Student: How can a small helical protein grip a site where small nonpolar side chains and glycines lie among arginines and other polar residues? That is the problem posed by the strands and loops of this META domain-containing protein from Hydrogenophaga.

The target sequence is: MKTLSVVLGLSAVLAGCGHQPQSLPTLASLQALPGTQWVPADPALALLPLGQRPELQFVSPTQVIGHSGCNRFAGALHLGGGGLQMGPLAGTRRACTDELMVVESRVLRALDATRGGRLEPGQLVLLDARGAELMRWVQRH

The starting minibinder, 63 residues long, is: SEEEERRRQELLREFREYARRRGARFDPRKIEEAVRFFLPFAMRPGVTLEDALEVIFNYLKMQ

Computed backbone of the complex, before any changes:
């Protein structure tokens, strides 16, 4: 007599969530930032409509420009000694929705507090003076 | 380039008037330095003359 054994196979399919597609190499150093452009890694920010999505562009060794979610901004870029610092930042001063003003505050505070950066495949992680993560950015071409 | 120089000179002329209308006085050398520094920003698509003037003004006020 053949006994029928039903074995319930648990297939743990780990979705590739949190996996950033590697469309760009890892930058060799922070000195390679000039000429690159970045958007937030956080989907809540990255999926905002054009004109409301934060952007960061390193246009030269001495200048950064971008969009906070509400206002355009520009300011000095300081690269040296393994450090990364941006500011003072000057921007337009239009009023937006409360939600976008929260986004703007988050972005501008992170940029102002930045003292270093960690480079990962296609990503830039902004770090404070203690090396704590402030904000993650994904490179755009 | 010719386009860059035209934009730079436009920014200088317009900024001096912009600051005058707002009752602000800045060192002329600082104005020239700021206009030169922000010229790449001012030439980005979607950045209006008014945007560029406002950013330069806010920058100089922080000095």
């Amino acid at each position: 007599m053949k006994t029928l054994s039903v074995v319930l196979g648990l297939s743990a399919v780990l979705a590739g969530c949190g996996h950033q597609p590697q469309s760009l190499p890892t930058l060799a150093s922070l000195q390679a930032l000039p000429g690159t452009q970045w958007v937030p890694a956080d989907p809540a920010l990255a999926l905002l409509p054009l004109g409301q999505r934060p952007e960061l562009q390193f246009v030269s060794p001495t200048q950064v420009i971008g969009h906070s979610g509400c206002n355009r901004f520009a300011g000095a870029l300081h690269l040296g000694g393994g450090g990364l610092q941006m500011g003072p930042l000057a921007g337009t001063r239009r009023a937006c929705t409360d939600e976008l003003m929260v986004v703007e505050s988050r972005v501008l505070r992170a940029l102002d507090a930045t003292r270093g950066g960690r480079l990962e495949p296609g990503q830039l992680v902004l770090l404070d003076a203690r090396g704590a993560e402030l904000m993650r950015w994904v490179q755009r071409h | 380039s010719e386009e860059e120089e035209r934009r730079r000179q436009e920014l200088l002329r317009e900024f001096r008037e912009y600051a005058r209308r707002r009752g602000a006085r800045f060192d002329p050398r600082k104005i020239e330095e700021a206009v030169r520094f922000f010229l790449p920003f001012a030439m980005r698509p979607g950045v209006t003359l008014e945007d560029a003037l406002e950013v330069i003004f806010n920058y100089l006020k922080m000095q």

Tutor: It has to cover nonpolar surface while leaving polar groups with partners. All structures here, and all verdicts on whether an edit helps binding, come from calculation rather than measurement. In the starting model, binder helix 2 lies against the target's strands, and helix 3 follows the target loop from P88 to R93.

Student: Binder V55, in helix 3, rests against target A90 and G91. What does V55Q do?

Tutor: It comes out far behind in the prediction, with no reliable placement on the target. A compact nonpolar valine probably suits this close approach to the loop better than a longer, polar glutamine.

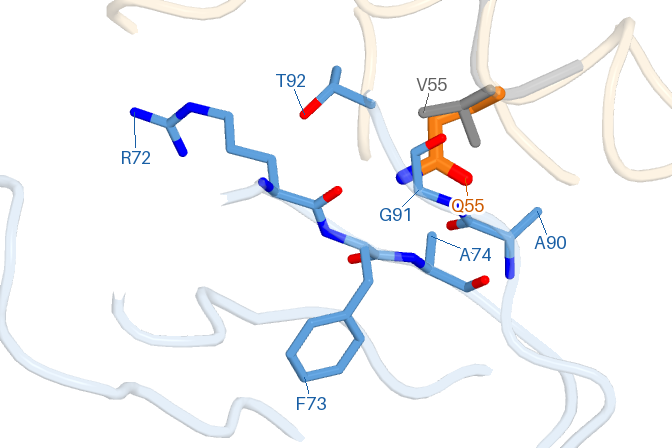
V55Q, overlaid on the earlier design's pose near target A90, G91 and T92, with the old side chain gray, the new one orange and target residues blue. Here and below, any dashes link polar atoms that lie close in one sampled model; only those that persist from model to model count as bonds in the text.

Student: Binder E32, in helix 2, has no lasting contact with the target. What about E32R?

Tutor: The calculation favors it, and it becomes the current lead. The arginine finds no steady partner on the target either, so the contacts don't explain the gain.

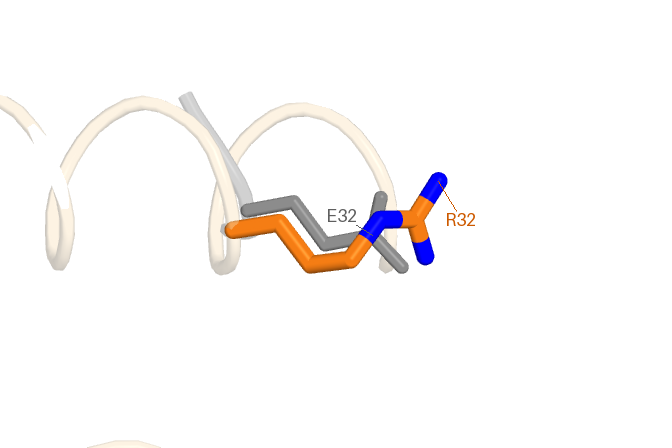
E32R, with no target residue close enough to be drawn.

Student: Binder loop residue G46 grazes target R72, while D51 in helix 3 lies against target T92. How does G46N/D51R fare?

Tutor: It comes out about level, so neither edit is kept. The binder sits differently, with N46 making no steady contact and R51 forming a salt bridge to target D98. That pairing may offset what is lost, but the trial cannot separate the two edits.

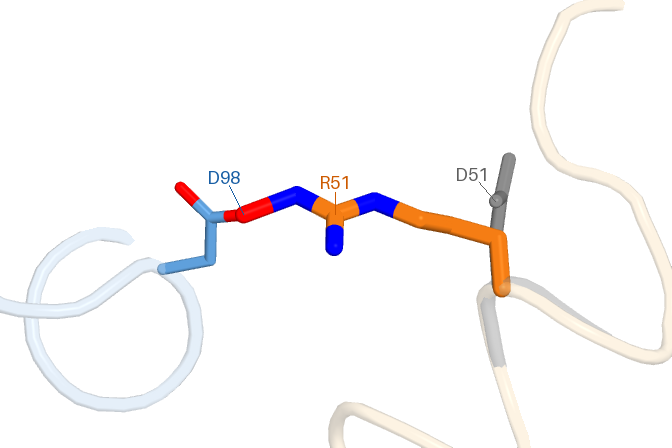
D51R beside target D98, with the old binder overlaid on the new pose.

Student: Binder E54, in helix 3, contacts target T92 and hydrogen-bonds to the backbone of R93. What happens with E54F?

Tutor: It is strongly disfavored, and no dependable complex emerges. Phenylalanine cannot reproduce the carboxylate's hydrogen bond, which probably helps fasten the helix to the loop.

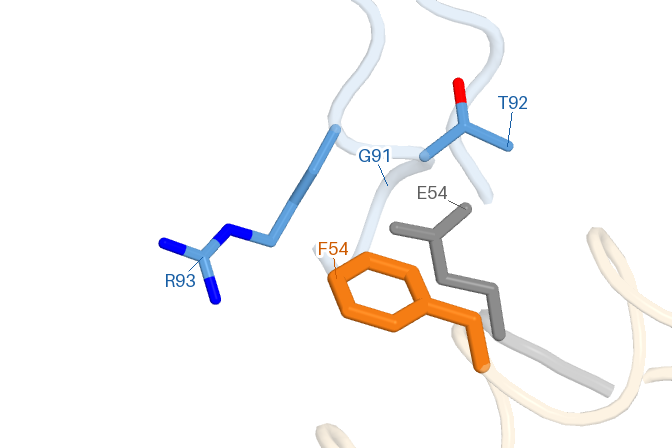
E54F with target G91, T92 and R93.

Student: Near the end of helix 3, binder M62 covers target P88 and A90. And M62F?

Tutor: That falls behind in the prediction. The ring meets target R93 instead, while binder F37 picks up target A76. Flexible methionine may fit the proline and alanine surface better than a rigid ring does.

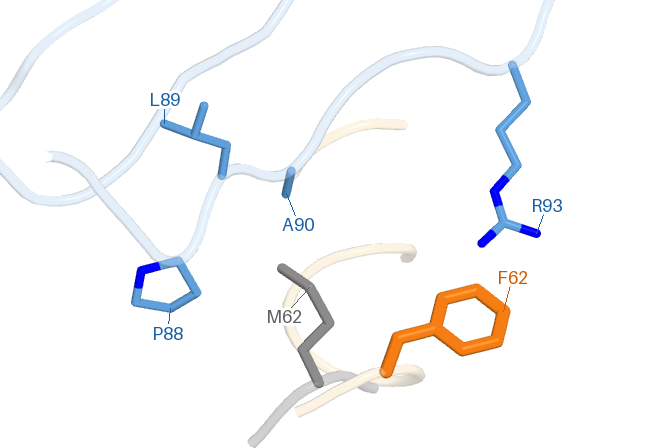
M62F with target P88, L89, A90 and R93.

Student: Binder F37, in helix 2, lies against target Q63 and G75, with a backbone hydrogen bond to Q63. What comes of F37T?

Tutor: The calculation puts it far behind and cannot settle on a bound arrangement. Glycine leaves room for a broad ring to lie against the strand, and threonine probably covers too little of that surface. It is also a poorer helix former.

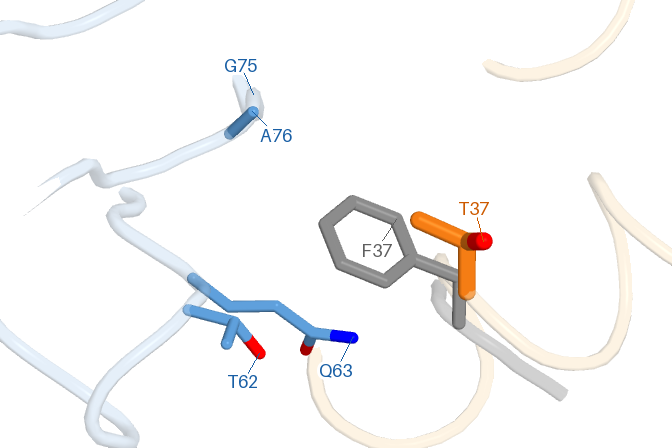
F37T with target T62, Q63, G75 and A76.

Student: Back at binder E54, with its contacts to target T92 and the R93 backbone, what does E54P give?

Tutor: A large predicted setback, with no trustworthy placement. Proline removes the carboxylate and may also distort helix 3.

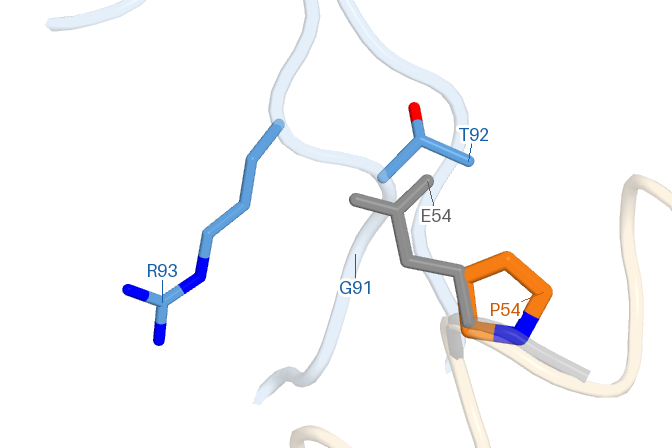
E54P with target G91, T92 and R93.

Student: Binder Y59, in helix 3, only brushes target P88 and A90. How does Y59H compare?

Tutor: It comes out ahead and joins E32R in the current lead. Histidine just skims A90, while binder F41 gains contact with target F73. A smaller ring at the edge might let the binder settle closer elsewhere.

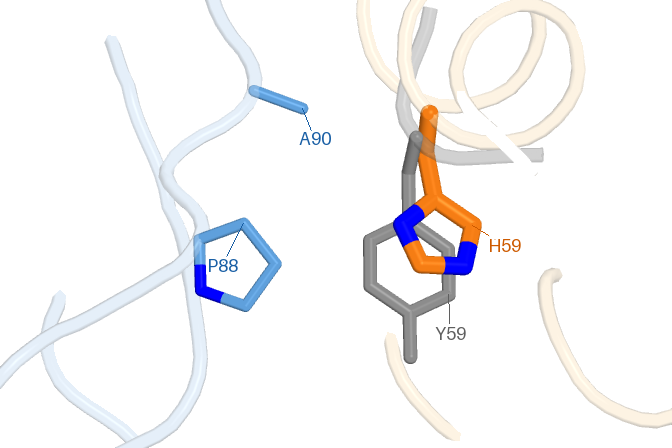
Y59H with target P88 and A90.

Student: Binder D51 leans on target T92. What is the verdict on D51S?

Tutor: The calculation heavily disfavors it, and its position on the target becomes uncertain. Serine may lack the reach or charge to hold this spot. Aspartate is not the only option, since arginine is tolerated alongside G46N, though with another partner and pose.

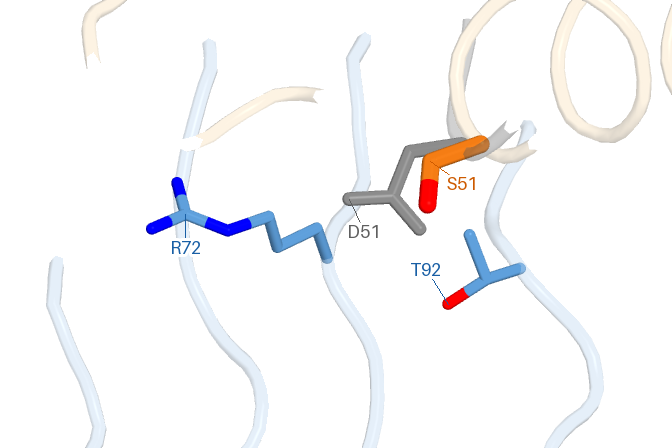
D51S with target R72 and T92.

Student: Binder loop residue R44 hydrogen-bonds to target Q57 and touches I65. What about R44T?

Tutor: The prediction favors it, so the current lead takes it on. Threonine keeps the I65 contact without the bond to Q57. Perhaps a short side chain meets isoleucine at less cost in flexibility, or shedding a positive charge helps near target R72.

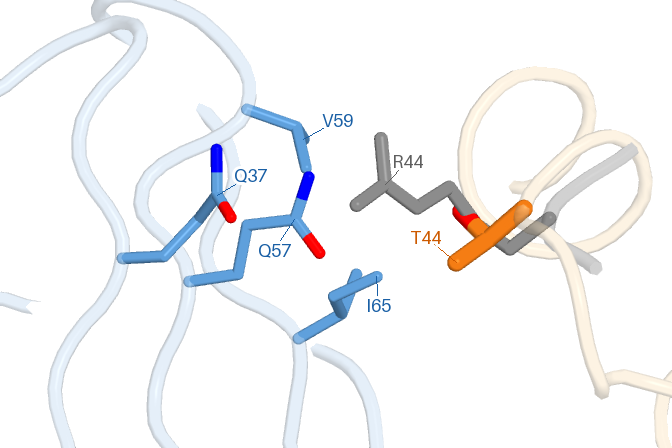
R44T with target Q37, Q57, V59 and I65.

Student: Binder G46 still makes glancing contact with target R72. How does G46A do?

Tutor: The prediction is essentially unchanged, and glycine stays. Alanine also only grazes R72, suggesting that an added methyl group has little to engage here.

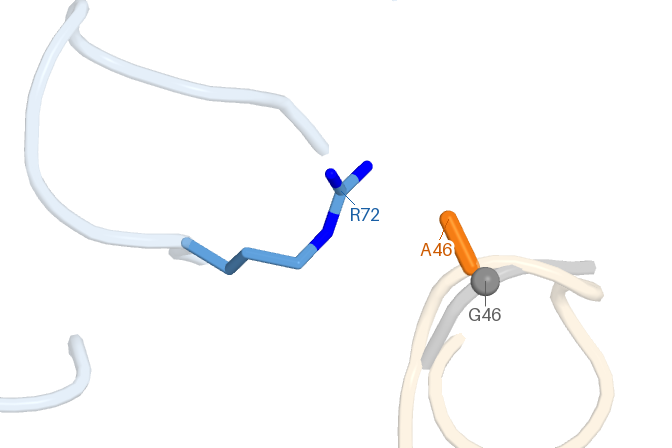
G46A with target R72.

Student: Binder E3, in helix 1, has no steady target contact, and F38, in helix 2, rests on target A74. What does E3A/F38L do?

Tutor: The pair comes out ahead, and both edits enter the current lead. Binder A3 stays out of contact, L38 lightly touches target Q63 and A74, and binder M62 adds target L89. Less bulk at position 38 may improve the seating, but neither edit can be credited alone.

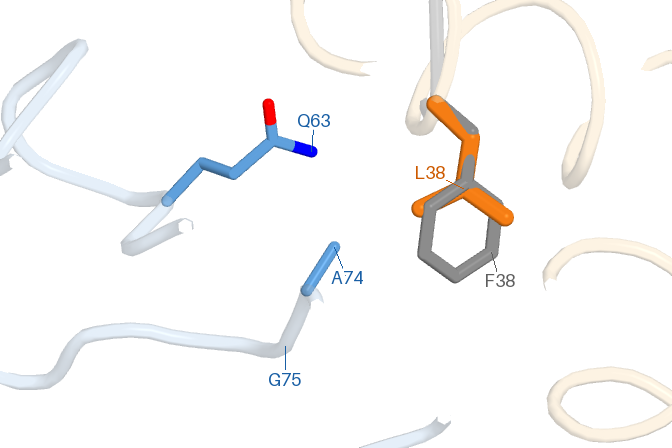
F38L with target Q63, A74 and G75.

Student: In this design, binder E54 still meets target T92 and bonds to the R93 backbone. How about E54Y?

Tutor: It lands far behind in the prediction. Tyrosine lies against R93 without the hydrogen bond. Binder F41 and T44 both lose target I65, and binder V47 loses target R72, which T44 now touches. The hydroxyl apparently cannot stand in for the carboxylate, and the disturbance seems to spread across the interface.

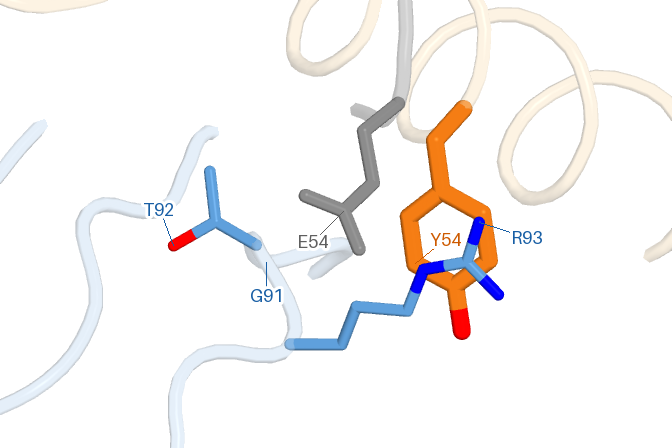
E54Y with target G91, T92 and R93.

Student: Binder V55 remains against target A90 and G91. What does V55Q do in the current lead?

Tutor: Again it is strongly disfavored, with no credible docking. The same result in two backgrounds suggests a local preference for a compact nonpolar side chain.

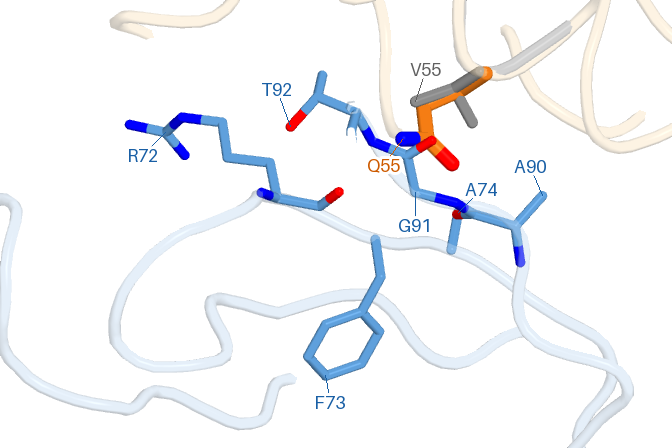
V55Q, overlaid on the earlier design's pose near target A74, A90, G91 and T92.

Student: Binder D51 now has a salt bridge to target R94 as well as its T92 contact. And D51S here?

Tutor: It trails far behind in the calculation, again without a reliable pose. Serine cannot form that salt bridge, although this is probably only part of the reason, because the edit also fares badly in the earlier design that shows no such bridge.

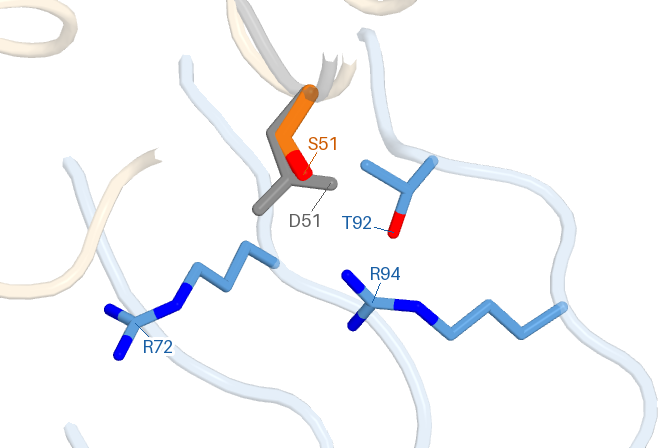
D51S, overlaid on the earlier design's pose near target R72, T92 and R94.

Student: What happens with E54G, at the binder position that touches target T92 and bonds to the R93 backbone?

Tutor: The calculation disfavors it by a wide margin. Glycine keeps no steady contact and may loosen the helix. Since phenylalanine, tyrosine, proline and glycine all fall far behind, the missing carboxylate is a likelier common cause than size.

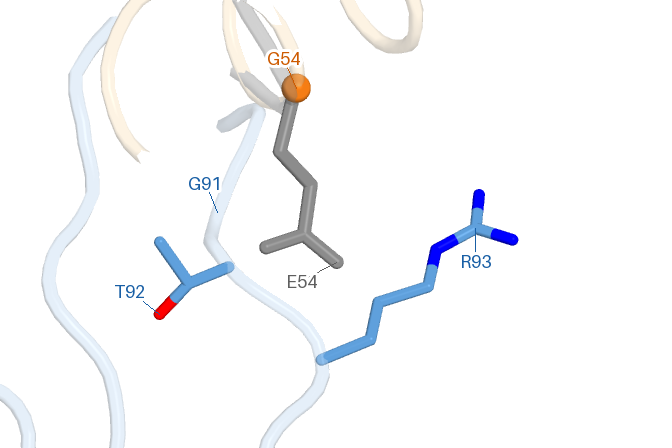
E54G with target G91, T92 and R93.

Student: Which design is best overall?

Tutor: The one carrying E3A/E32R/F38L/R44T/Y59H. It comes out far ahead of the start in the prediction, with a confidently modelled interface.

Its sequence is: SEAEERRRQELLREFREYARRRGARFDPRKIREAVRFLLPFAMTPGVTLEDALEVIFNHLKMQ

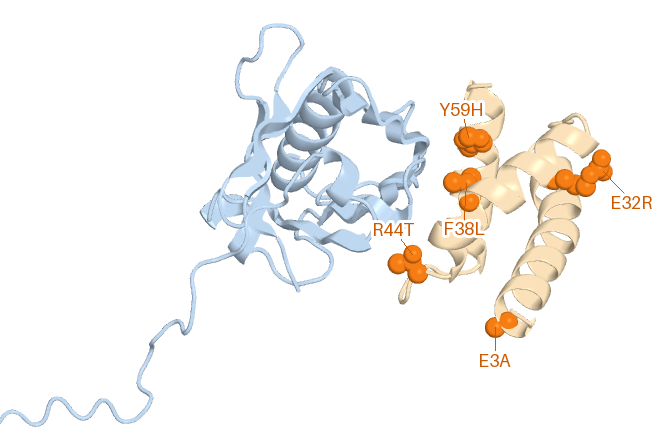
The whole final complex, with the target pale blue, the binder pale orange and side chains that differ from the start as orange spheres.

Student: So what does this target want from a binder?

Tutor: Along the target loop, the predictions favor precise polar contacts beside close nonpolar ones. Binder E54 bonds to the target R93 backbone, D51 pairs with target R94, compact V55 fits against target A90 and G91, and flexible M62 covers target P88, L89 and A90. On the strands, they favor the broad ring of binder F37 over target Q63 and G75.

The model also has binder F41 spanning target I65, R72, F73 and A74, V47 against target R72, and N58 bonded to the target G91 backbone, though no trial varies those three.

Around this core, the calculation favors smaller binder residues, threonine at 44 and histidine at 59, plus leucine at 38 when paired with E3A. It also prefers arginine at 32, for reasons the contacts leave open. The edits to avoid, by these predictions, are those that remove the carboxylate at 54 or put serine at 51, glutamine at 55, threonine at 37 or phenylalanine at 62.